User: The target is a glyoxalase/bleomycin resistance/dioxygenase family protein from Pseudomonas aeruginosa.

Target sequence: MHASGMVLYVADLEKMARFYGQAFDLAISAGDHEHRVLCGEAFELVLLVTPAAQRAQATGQGARRGNCAIKPVFFVADLALLRRRLATLGGSLAPPEQAWSFAGHQVCDAIDPEGNVLQLRMPLRD

Starting nanobody, numbered sequentially along its chain: QVQLQESGGGLVQAGGSLRLSCAASGNISSTSSKGWYRQAPGKEREFVAAIYSDGDTDYADSVKGRFTISRDNAKNTVYLQMNSLKPEDTAVYYCASANGKYWGQGTQVTVSS

Structure prediction before any mutation:
């Protein structure tokens, strides 16, 4: 049973499913041509293709969505590794000089392939 | 309860080989992404190798061509084959889950010249 979840509206289902699944180790548990369900240990992410998301990508409005009131958080073992991995998956992680510390973690913002801003947190281990 | 357990470390001469194992248990899926990290005395922990759920792999430049990460899903175990070992590979090697939630206790690798 999941403790939490999120629905994300997407334009490119396969690219976004690959990004979130491979970047954050979320397993595909269900889906069709218009949606995909990705599951972590206690978290469920549903990707849903919508015409509005497709229009946003077509007009360039999704390049970086800096005005969103919501910033999802994902925990990772190593920010430097994720910086390389995200680039291969069509996203990006901000340069190391833009990272900061919060609650025992090194924290840095990332952008997914459709311009959504997320926060990655790496535990400080020493 | 230990969720990740490394084994296979030891003392080896330069040019030699070792194979490290990382046995996962509990809530850690056999197909989940896992990585190897190492920490030498007085240095920060550094990335060594990763294997992703799709089977793709990644390596630090310093070990590329010498080390190979692999997985046996039936045994819920990830391996690090280390060949052509150098004294600078001396470190404690840690296995970790992709989200950094689970880390093993580490296994010592010492490479003598």
């Amino acid at each position: 049973m999941h403790a939490s979840g999120m629905v994300l509206y997407v334009a490119d289902l396969e690219k976004m499913a690959r990004f979130y699944g491979q970047a954050f180790d979320l397993a595909i548990s269900a889906g069709d041509h218009e949606h995909r369900v990705l599951c972590g240990e206690a978290f469920e992410l549903v990707l849903l293709v919508t015409p509005a998301a497709q229009r946003a990508q077509a007009t360039g409005q999704g390049a970086r969505r800096g005005n969103c009131a919501i910033k999802p958080v994902f925990f990772v073992a190593d920010l430097a590794l994720l910086r390389r991995r995200l680039a291969t998956l069509g996203g990006s992680l901000a340069p190391p000089e833009q990272a900061w510390s919060f609650a025992g973690h090194q924290v840095c913002d990332a952008i997914d392939p459709e311009g959504n801003v997320l926060q990655l947190r790496m535990p400080l281990r020493d | 309860q230990v969720q990740l357990q490394e084994s296979g470390g030891g003392l080896v001469q330069a040019g030699g080989s070792l194979r490290l194992s990382c046995a996962a248990s509990g809530n850690i899926s056999s197909t989940s992404s896992k990585g190897w990290y190492r920490q030498a005395p007085g240095k920060e922990r550094e990335f060594v190798a990763a294997i992703y759920s799709d089977g793709d792999t990644d390596y630090a430049d310093s070990v590329k061509g010498r080390f190979t990460i692999s997985r046996d899903n039936a045994k819920n175990t990830v391996y690090l084959q280390m060949n052509s070992l150098k004294p600078e590979d001396t470190a404690v090697y840690y296995c970790a889950s992709a989200n950094g939630k689970y880390w093993g206790q580490g296994t010592q690798v010492t490479v003598s010249s």

All structures and outcomes here are predictions, with no measurements behind them.

The first trial is p.Tyr59Gly in CDR2, where the tyrosine only grazes target Arg84. What happens?

Expert: Computed binding is essentially unchanged, so the starting sequence remains the working design. Glycine also grazes Arg84, suggesting that the ring contributes little.

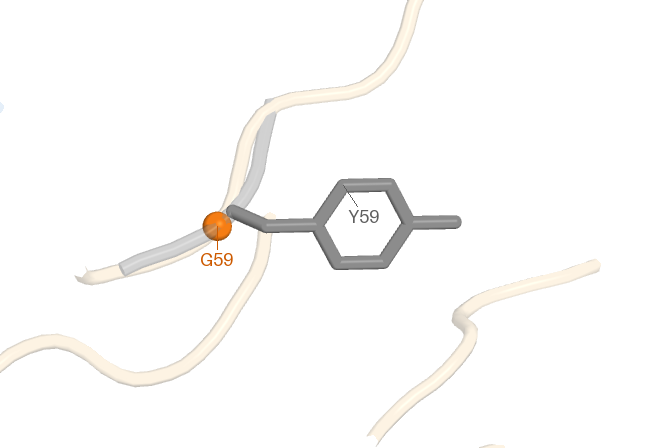
Close-up of p.Tyr59Gly, with the old side chain gray and the new orange; target residues, blue in close-ups, are too distant to appear here. The close-ups each come from a single predicted structure, whose polar contacts are dashed; some don't hold up in repeat predictions, and the text doesn't count them.

User: In CDR3, Ala98 makes a backbone hydrogen bond with target Ala77. What about p.Ala98Leu?

Expert: It outperforms in silico and becomes the working design. Leucine keeps that bond and reaches target Leu81, probably burying more hydrophobic surface. Binder Tyr37 gains a hydrogen bond to target Asp78, while binder Trp103 leaves target Arg125.

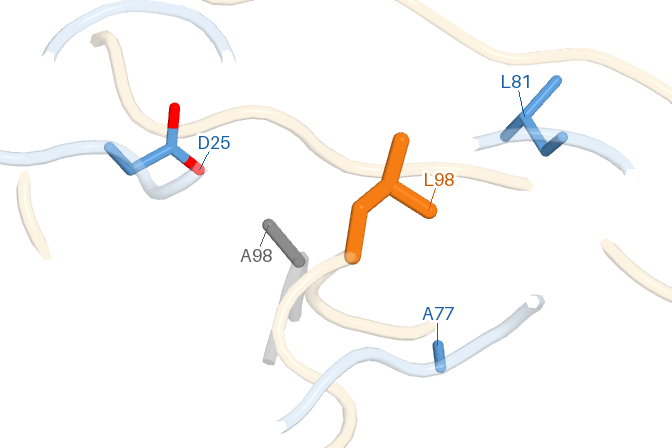
The p.Ala98Leu change beside target Asp25, Ala77 and Leu81.

User: Gly100 in CDR3 lightly brushes target Val76, Ala77 and Pro123. How does p.Gly100Leu fare?

Expert: Computed binding goes down. Leucine only skims target Glu41, and binder Lys101 loses its salt bridge to that residue, which may explain the cost.

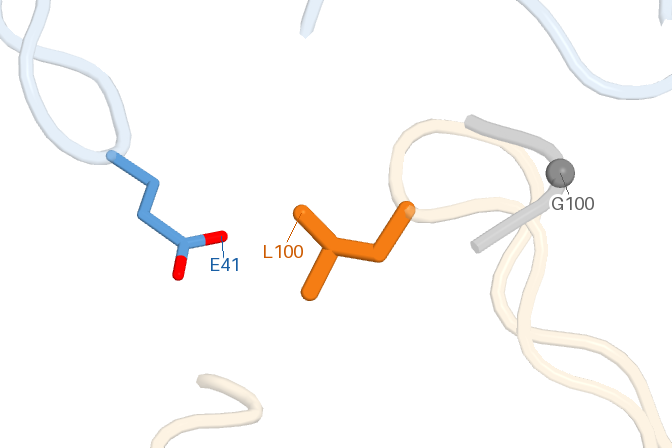
The p.Gly100Leu change near target Glu41, with the old binder overlaid on the new pose.

User: What about p.Ser53Tyr in CDR2, where serine hydrogen-bonds to target Gln22?

Expert: It comes out behind in the prediction. Tyrosine rests against target Gly21 and Gln22. Although neighbouring contacts form, binder Asp54 loses its backbone bond to target Gln22 and its salt bridge to target Arg85. The rigid ring may unsettle the loop.

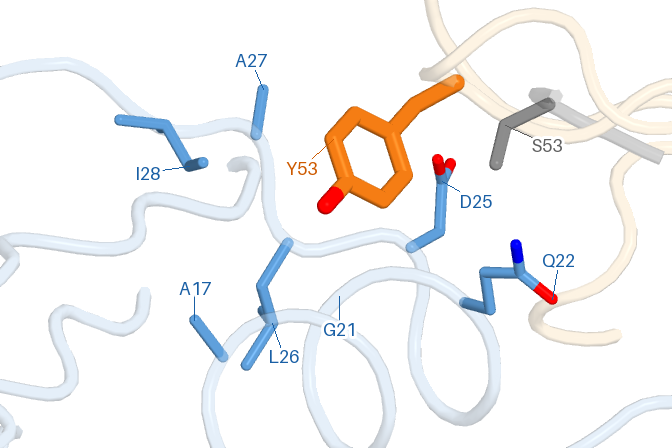
The p.Ser53Tyr change with target residues including Gly21, Gln22 and Asp25.

User: Ser32 in CDR1 has scant contact with target Asp25. What does p.Ser32Arg do?

Expert: It is predicted to destabilize the complex. Arginine lies against target Glu41 and forms a salt bridge with it, so the contacts do not explain the loss.

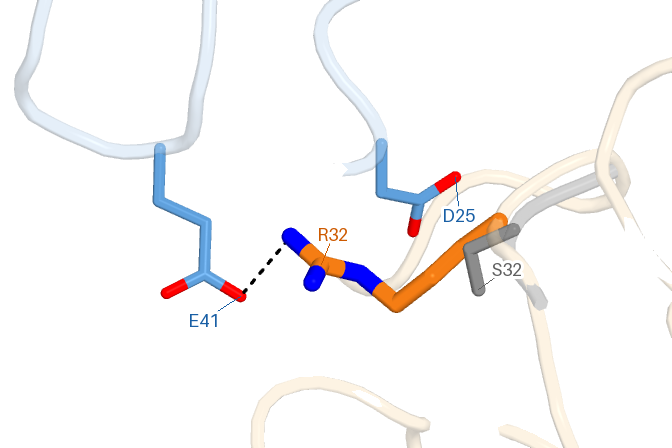
The p.Ser32Arg change beside target Asp25 and Glu41.

User: Tyr52 in CDR2 sits against target Leu81 and Arg85. What follows from p.Tyr52Glu?

Expert: A large predicted loss, with no reliable placement of the binder. Glutamate might seem a partner for arginine, but this spot probably needs the ring's broad nonpolar surface.

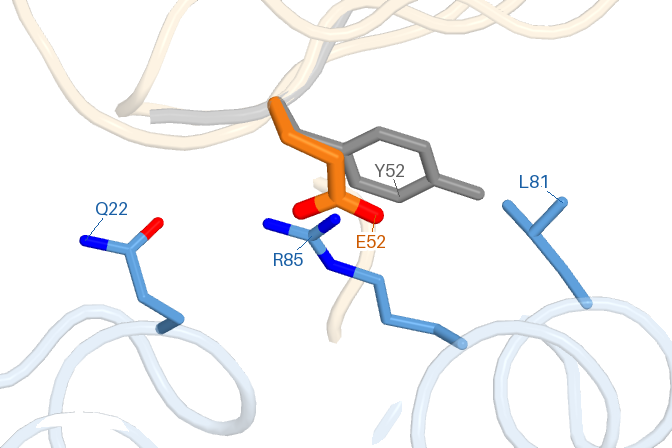
The p.Tyr52Glu variant overlaid on the earlier pose, with target Gln22, Leu81 and Arg85.

User: Binder Leu98 bonds to the backbone of target Ala77 and touches target Leu81. What about p.Leu98Arg?

Expert: Computed binding goes down sharply. No dependable pose emerges, but a charged side chain plausibly suits the hydrophobic Leu81 surface poorly.

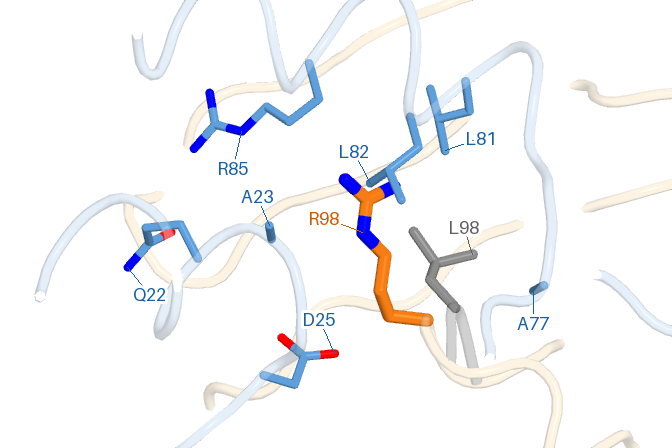
The p.Leu98Arg change with target residues including Asp25, Ala77 and Leu81.

User: And p.Gly100Arg, at the binder glycine that skims target Val76, Ala77 and Pro123?

Expert: It underperforms in silico. Arginine meets target Ala77 and forms a salt bridge with target Asp78, but the pose shifts. Binder Asp56 gains a bridge to target Arg18, while binder Ser33 and Tyr37 lose their hydrogen bonds to target Asp25 and Asp78, respectively. As with leucine, bulk here seems to cost contacts elsewhere.

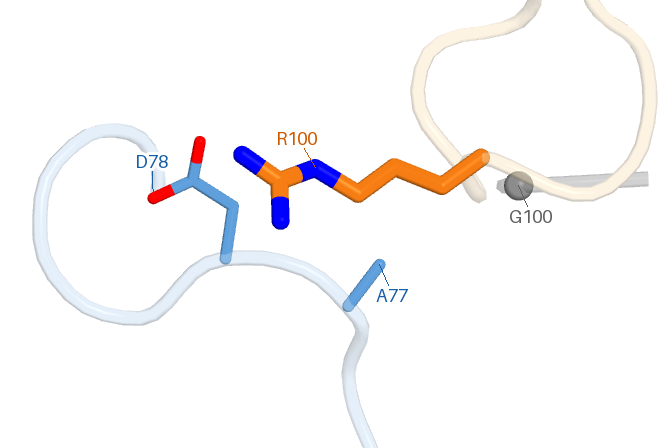
The p.Gly100Arg change near target Ala77 and Asp78, with the old binder overlaid on the new pose.

User: Asn99 in CDR3 makes only glancing contact with target Phe75, Val76 and Ala77. How does p.Asn99Asp do?

Expert: The result is a predicted loss. Aspartate makes the same faint contacts, which leaves the cause unclear; an unpaired charge near nonpolar residues is one possibility.

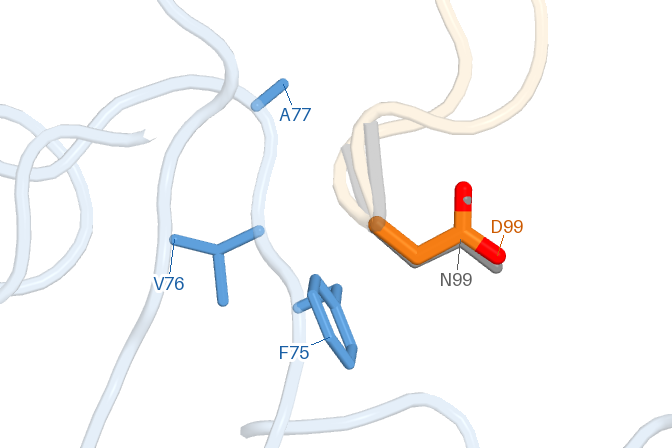
The p.Asn99Asp change beside target Phe75, Val76 and Ala77.

User: What about p.Leu98Phe, replacing the binder leucine that contacts target Ala77 and Leu81?

Expert: Phenylalanine comes out behind in the prediction. It retains both contacts and also reaches target Leu82, so shape may matter more here than added hydrophobic surface.

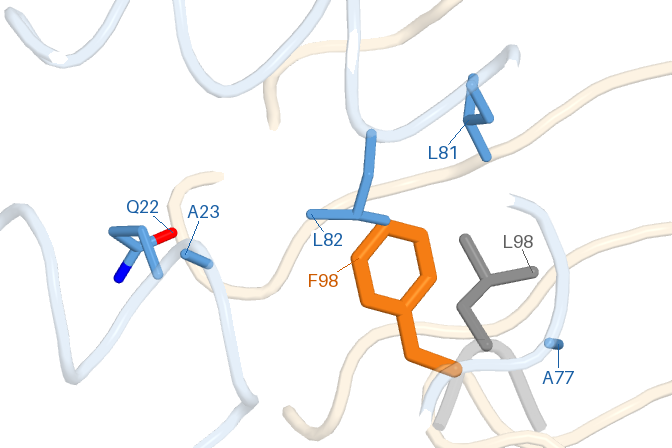
The p.Leu98Phe change with target residues including Ala77, Leu81 and Leu82.

User: Asp58 in CDR2 touches target Leu81 and forms a salt bridge with target Arg84. What does p.Asp58Ile do?

Expert: It is predicted to destabilize the complex greatly. Isoleucine touches both residues but cannot pair with the arginine's charge, suggesting that the salt bridge is important.

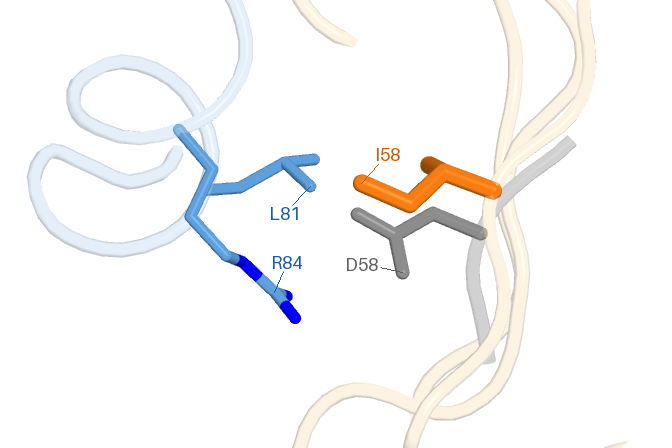
The p.Asp58Ile change beside target Leu81 and Arg84.

User: How about p.Ser53Met, replacing the binder serine that hydrogen-bonds to target Gln22?

Expert: Computed binding goes up, and Met53 joins Leu98 in the working design. Methionine trades the hydrogen bond for packing along target Gln22, Asp25 and Leu26. Its flexible chain probably follows this surface better than tyrosine's ring.

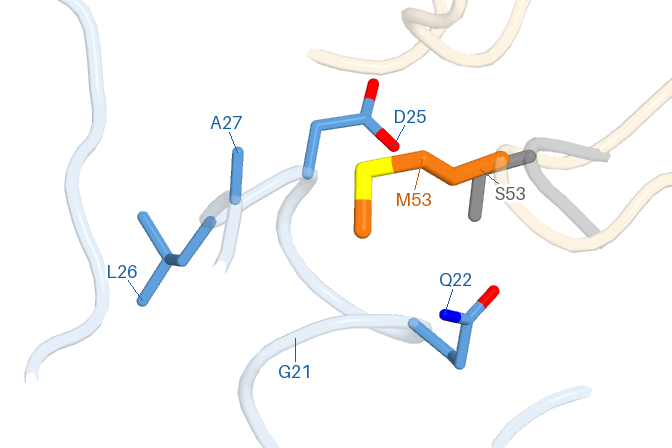
The p.Ser53Met change with target residues including Gln22, Asp25 and Leu26.

User: Binder Leu98 still contacts target Ala77 and Leu81. What happens with p.Leu98Asp?

Expert: It underperforms in silico by a wide margin. The binder adopts a different pose, with the aspartate close to target Asp25. Lost hydrophobic packing and repulsion between the acids are likely contributors.

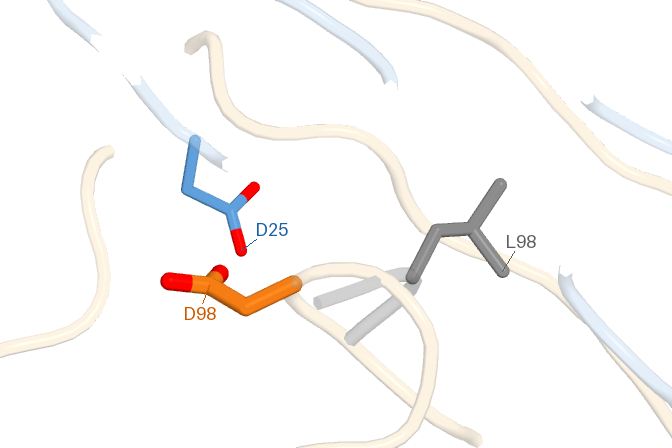
The p.Leu98Asp change near target Asp25, with the old binder overlaid on the new pose.

User: Ala50 in CDR2 just brushes target Leu81. What about p.Ala50Leu?

Expert: Computed binding goes down. The new leucine still hardly reaches Leu81, binder Leu98 loses its packing there, and binder Tyr37 loses its hydrogen bond to target Asp78. The extra bulk may displace its neighbours.

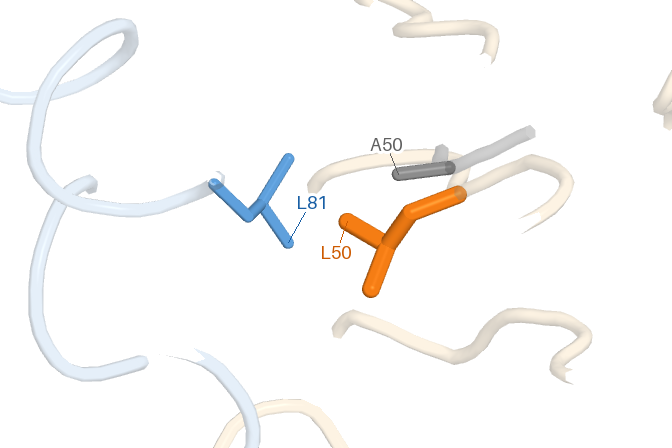
The p.Ala50Leu change beside target Leu81.

User: In the working design, Tyr52 leans on target Arg85. How does p.Tyr52Phe fare?

Expert: It comes out ahead in the prediction and enters the working design. Phenylalanine covers target Leu81 as well as Arg85, binder Ala50 settles against Leu81, and binder Arg45 no longer sits near the like-charged target Arg125. Dropping the hydroxyl may let the ring fit more snugly.

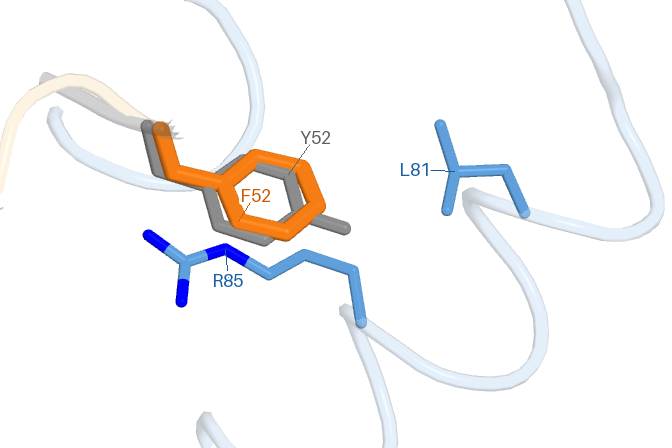
The p.Tyr52Phe change beside target Leu81 and Arg85.

User: Asp56 in CDR2 forms a salt bridge with target Arg85. What does p.Asp56Gln do?

Expert: The prediction is about level, so the working design keeps aspartate. Glutamine hydrogen-bonds to Arg85, apparently an adequate substitute.

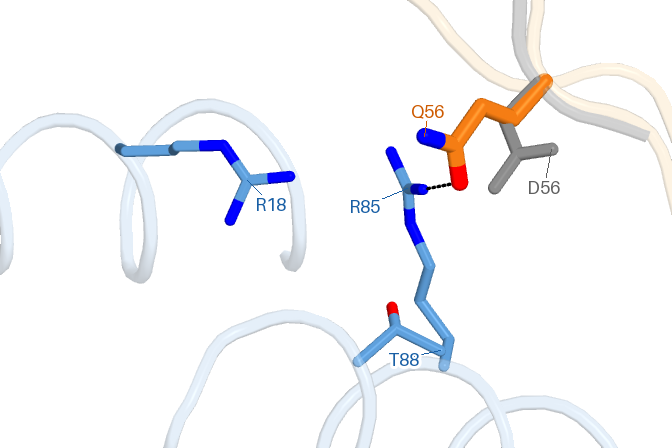
The p.Asp56Gln change beside target Arg18, Arg85 and Thr88.

User: With binder Phe52 and Met53 in place, what about p.Leu98Arg, where leucine contacts target Ala77 and Leu81?

Expert: Again there is a large predicted loss. Arginine keeps the backbone bond and forms a salt bridge with target Asp25, while binder Met53 gains contact with target Leu26. These additions apparently cannot replace leucine's packing against Leu81.

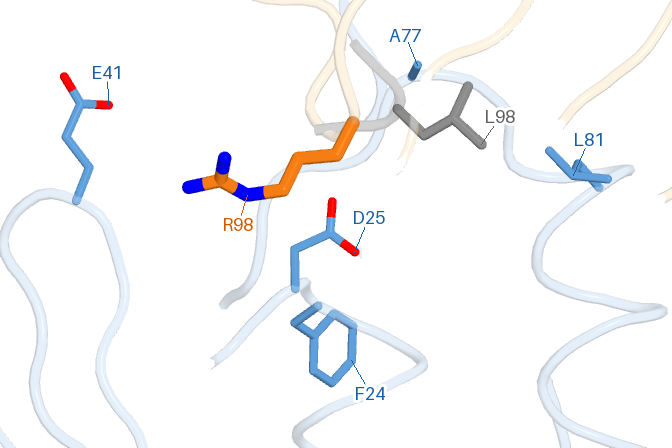
The p.Leu98Arg change with target residues including Asp25, Ala77 and Leu81.

User: Asp54 in CDR2 forms salt bridges with target Arg18 and Arg85, and holds target Gln22 through packing and a backbone hydrogen bond. What about p.Asp54Asn?

Expert: Computed binding holds roughly steady, and aspartate stays. Asparagine keeps the Gln22 contacts and adds hydrogen bonds to Gln22 and Arg85, while binder Asp56 settles against Arg85. These may offset the lost bridges.

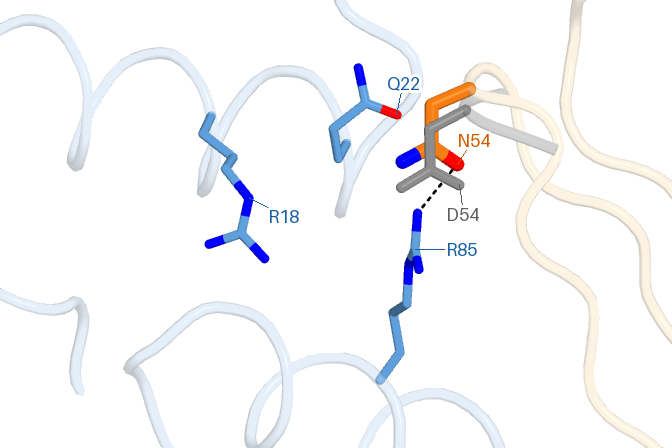
The p.Asp54Asn change beside target Arg18, Gln22 and Arg85.

User: Which design is best overall, and what does this target want?

Expert: The working design with p.Tyr52Phe, p.Ser53Met and p.Ala98Leu far outperforms the start in silico, with a confidently predicted interface.

Its sequence is: QVQLQESGGGLVQAGGSLRLSCAASGNISSTSSKGWYRQAPGKEREFVAAIFMDGDTDYADSVKGRFTISRDNAKNTVYLQMNSLKPEDTAVYYCASLNGKYWGQGTQVTVSS

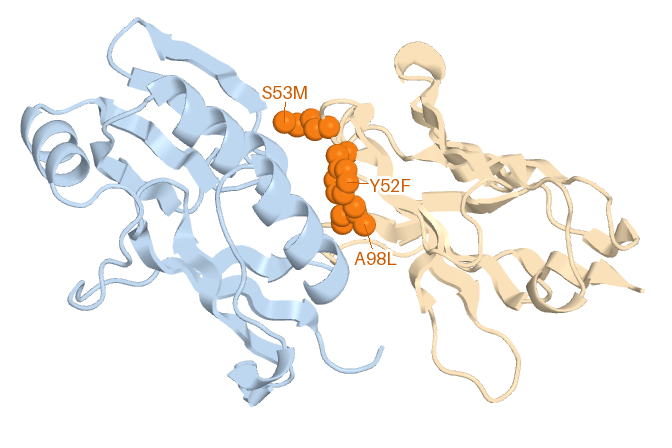
The whole final complex, with the target pale blue, the binder pale orange and side chains that differ from the start as orange spheres.

The predictions favor well-fitted hydrophobic groups around target Leu81: leucine at binder position 98, phenylalanine at 52 and a small alanine at 50, alongside framework Phe47. At binder position 53, they favor flexible methionine lying along target Gln22 and Asp25.

They also favor an acidic CDR2 facing the target's arginines. Binder Asp58, paired with target Arg84, appears especially important, whereas positions 54 and 56 each tolerate a neutral hydrogen-bonding amide when changed singly. Other modelled contacts, not tested directly, join binder Ser33 to target Asp25, binder Tyr37 to target Asp78, binder Glu44 to target Arg125, and binder Lys101 and Tyr102 to target Glu41.

On the binder, the predictions argue most strongly against charge at 98, glutamate at 52 and isoleucine at 58. They also disfavor bulk at 50 or 100, the aromatic rings tried at 53 and 98, arginine at 32 and aspartate at 99. A new salt bridge alone does not ensure a predicted gain, particularly when it costs existing packing or hydrogen bonds.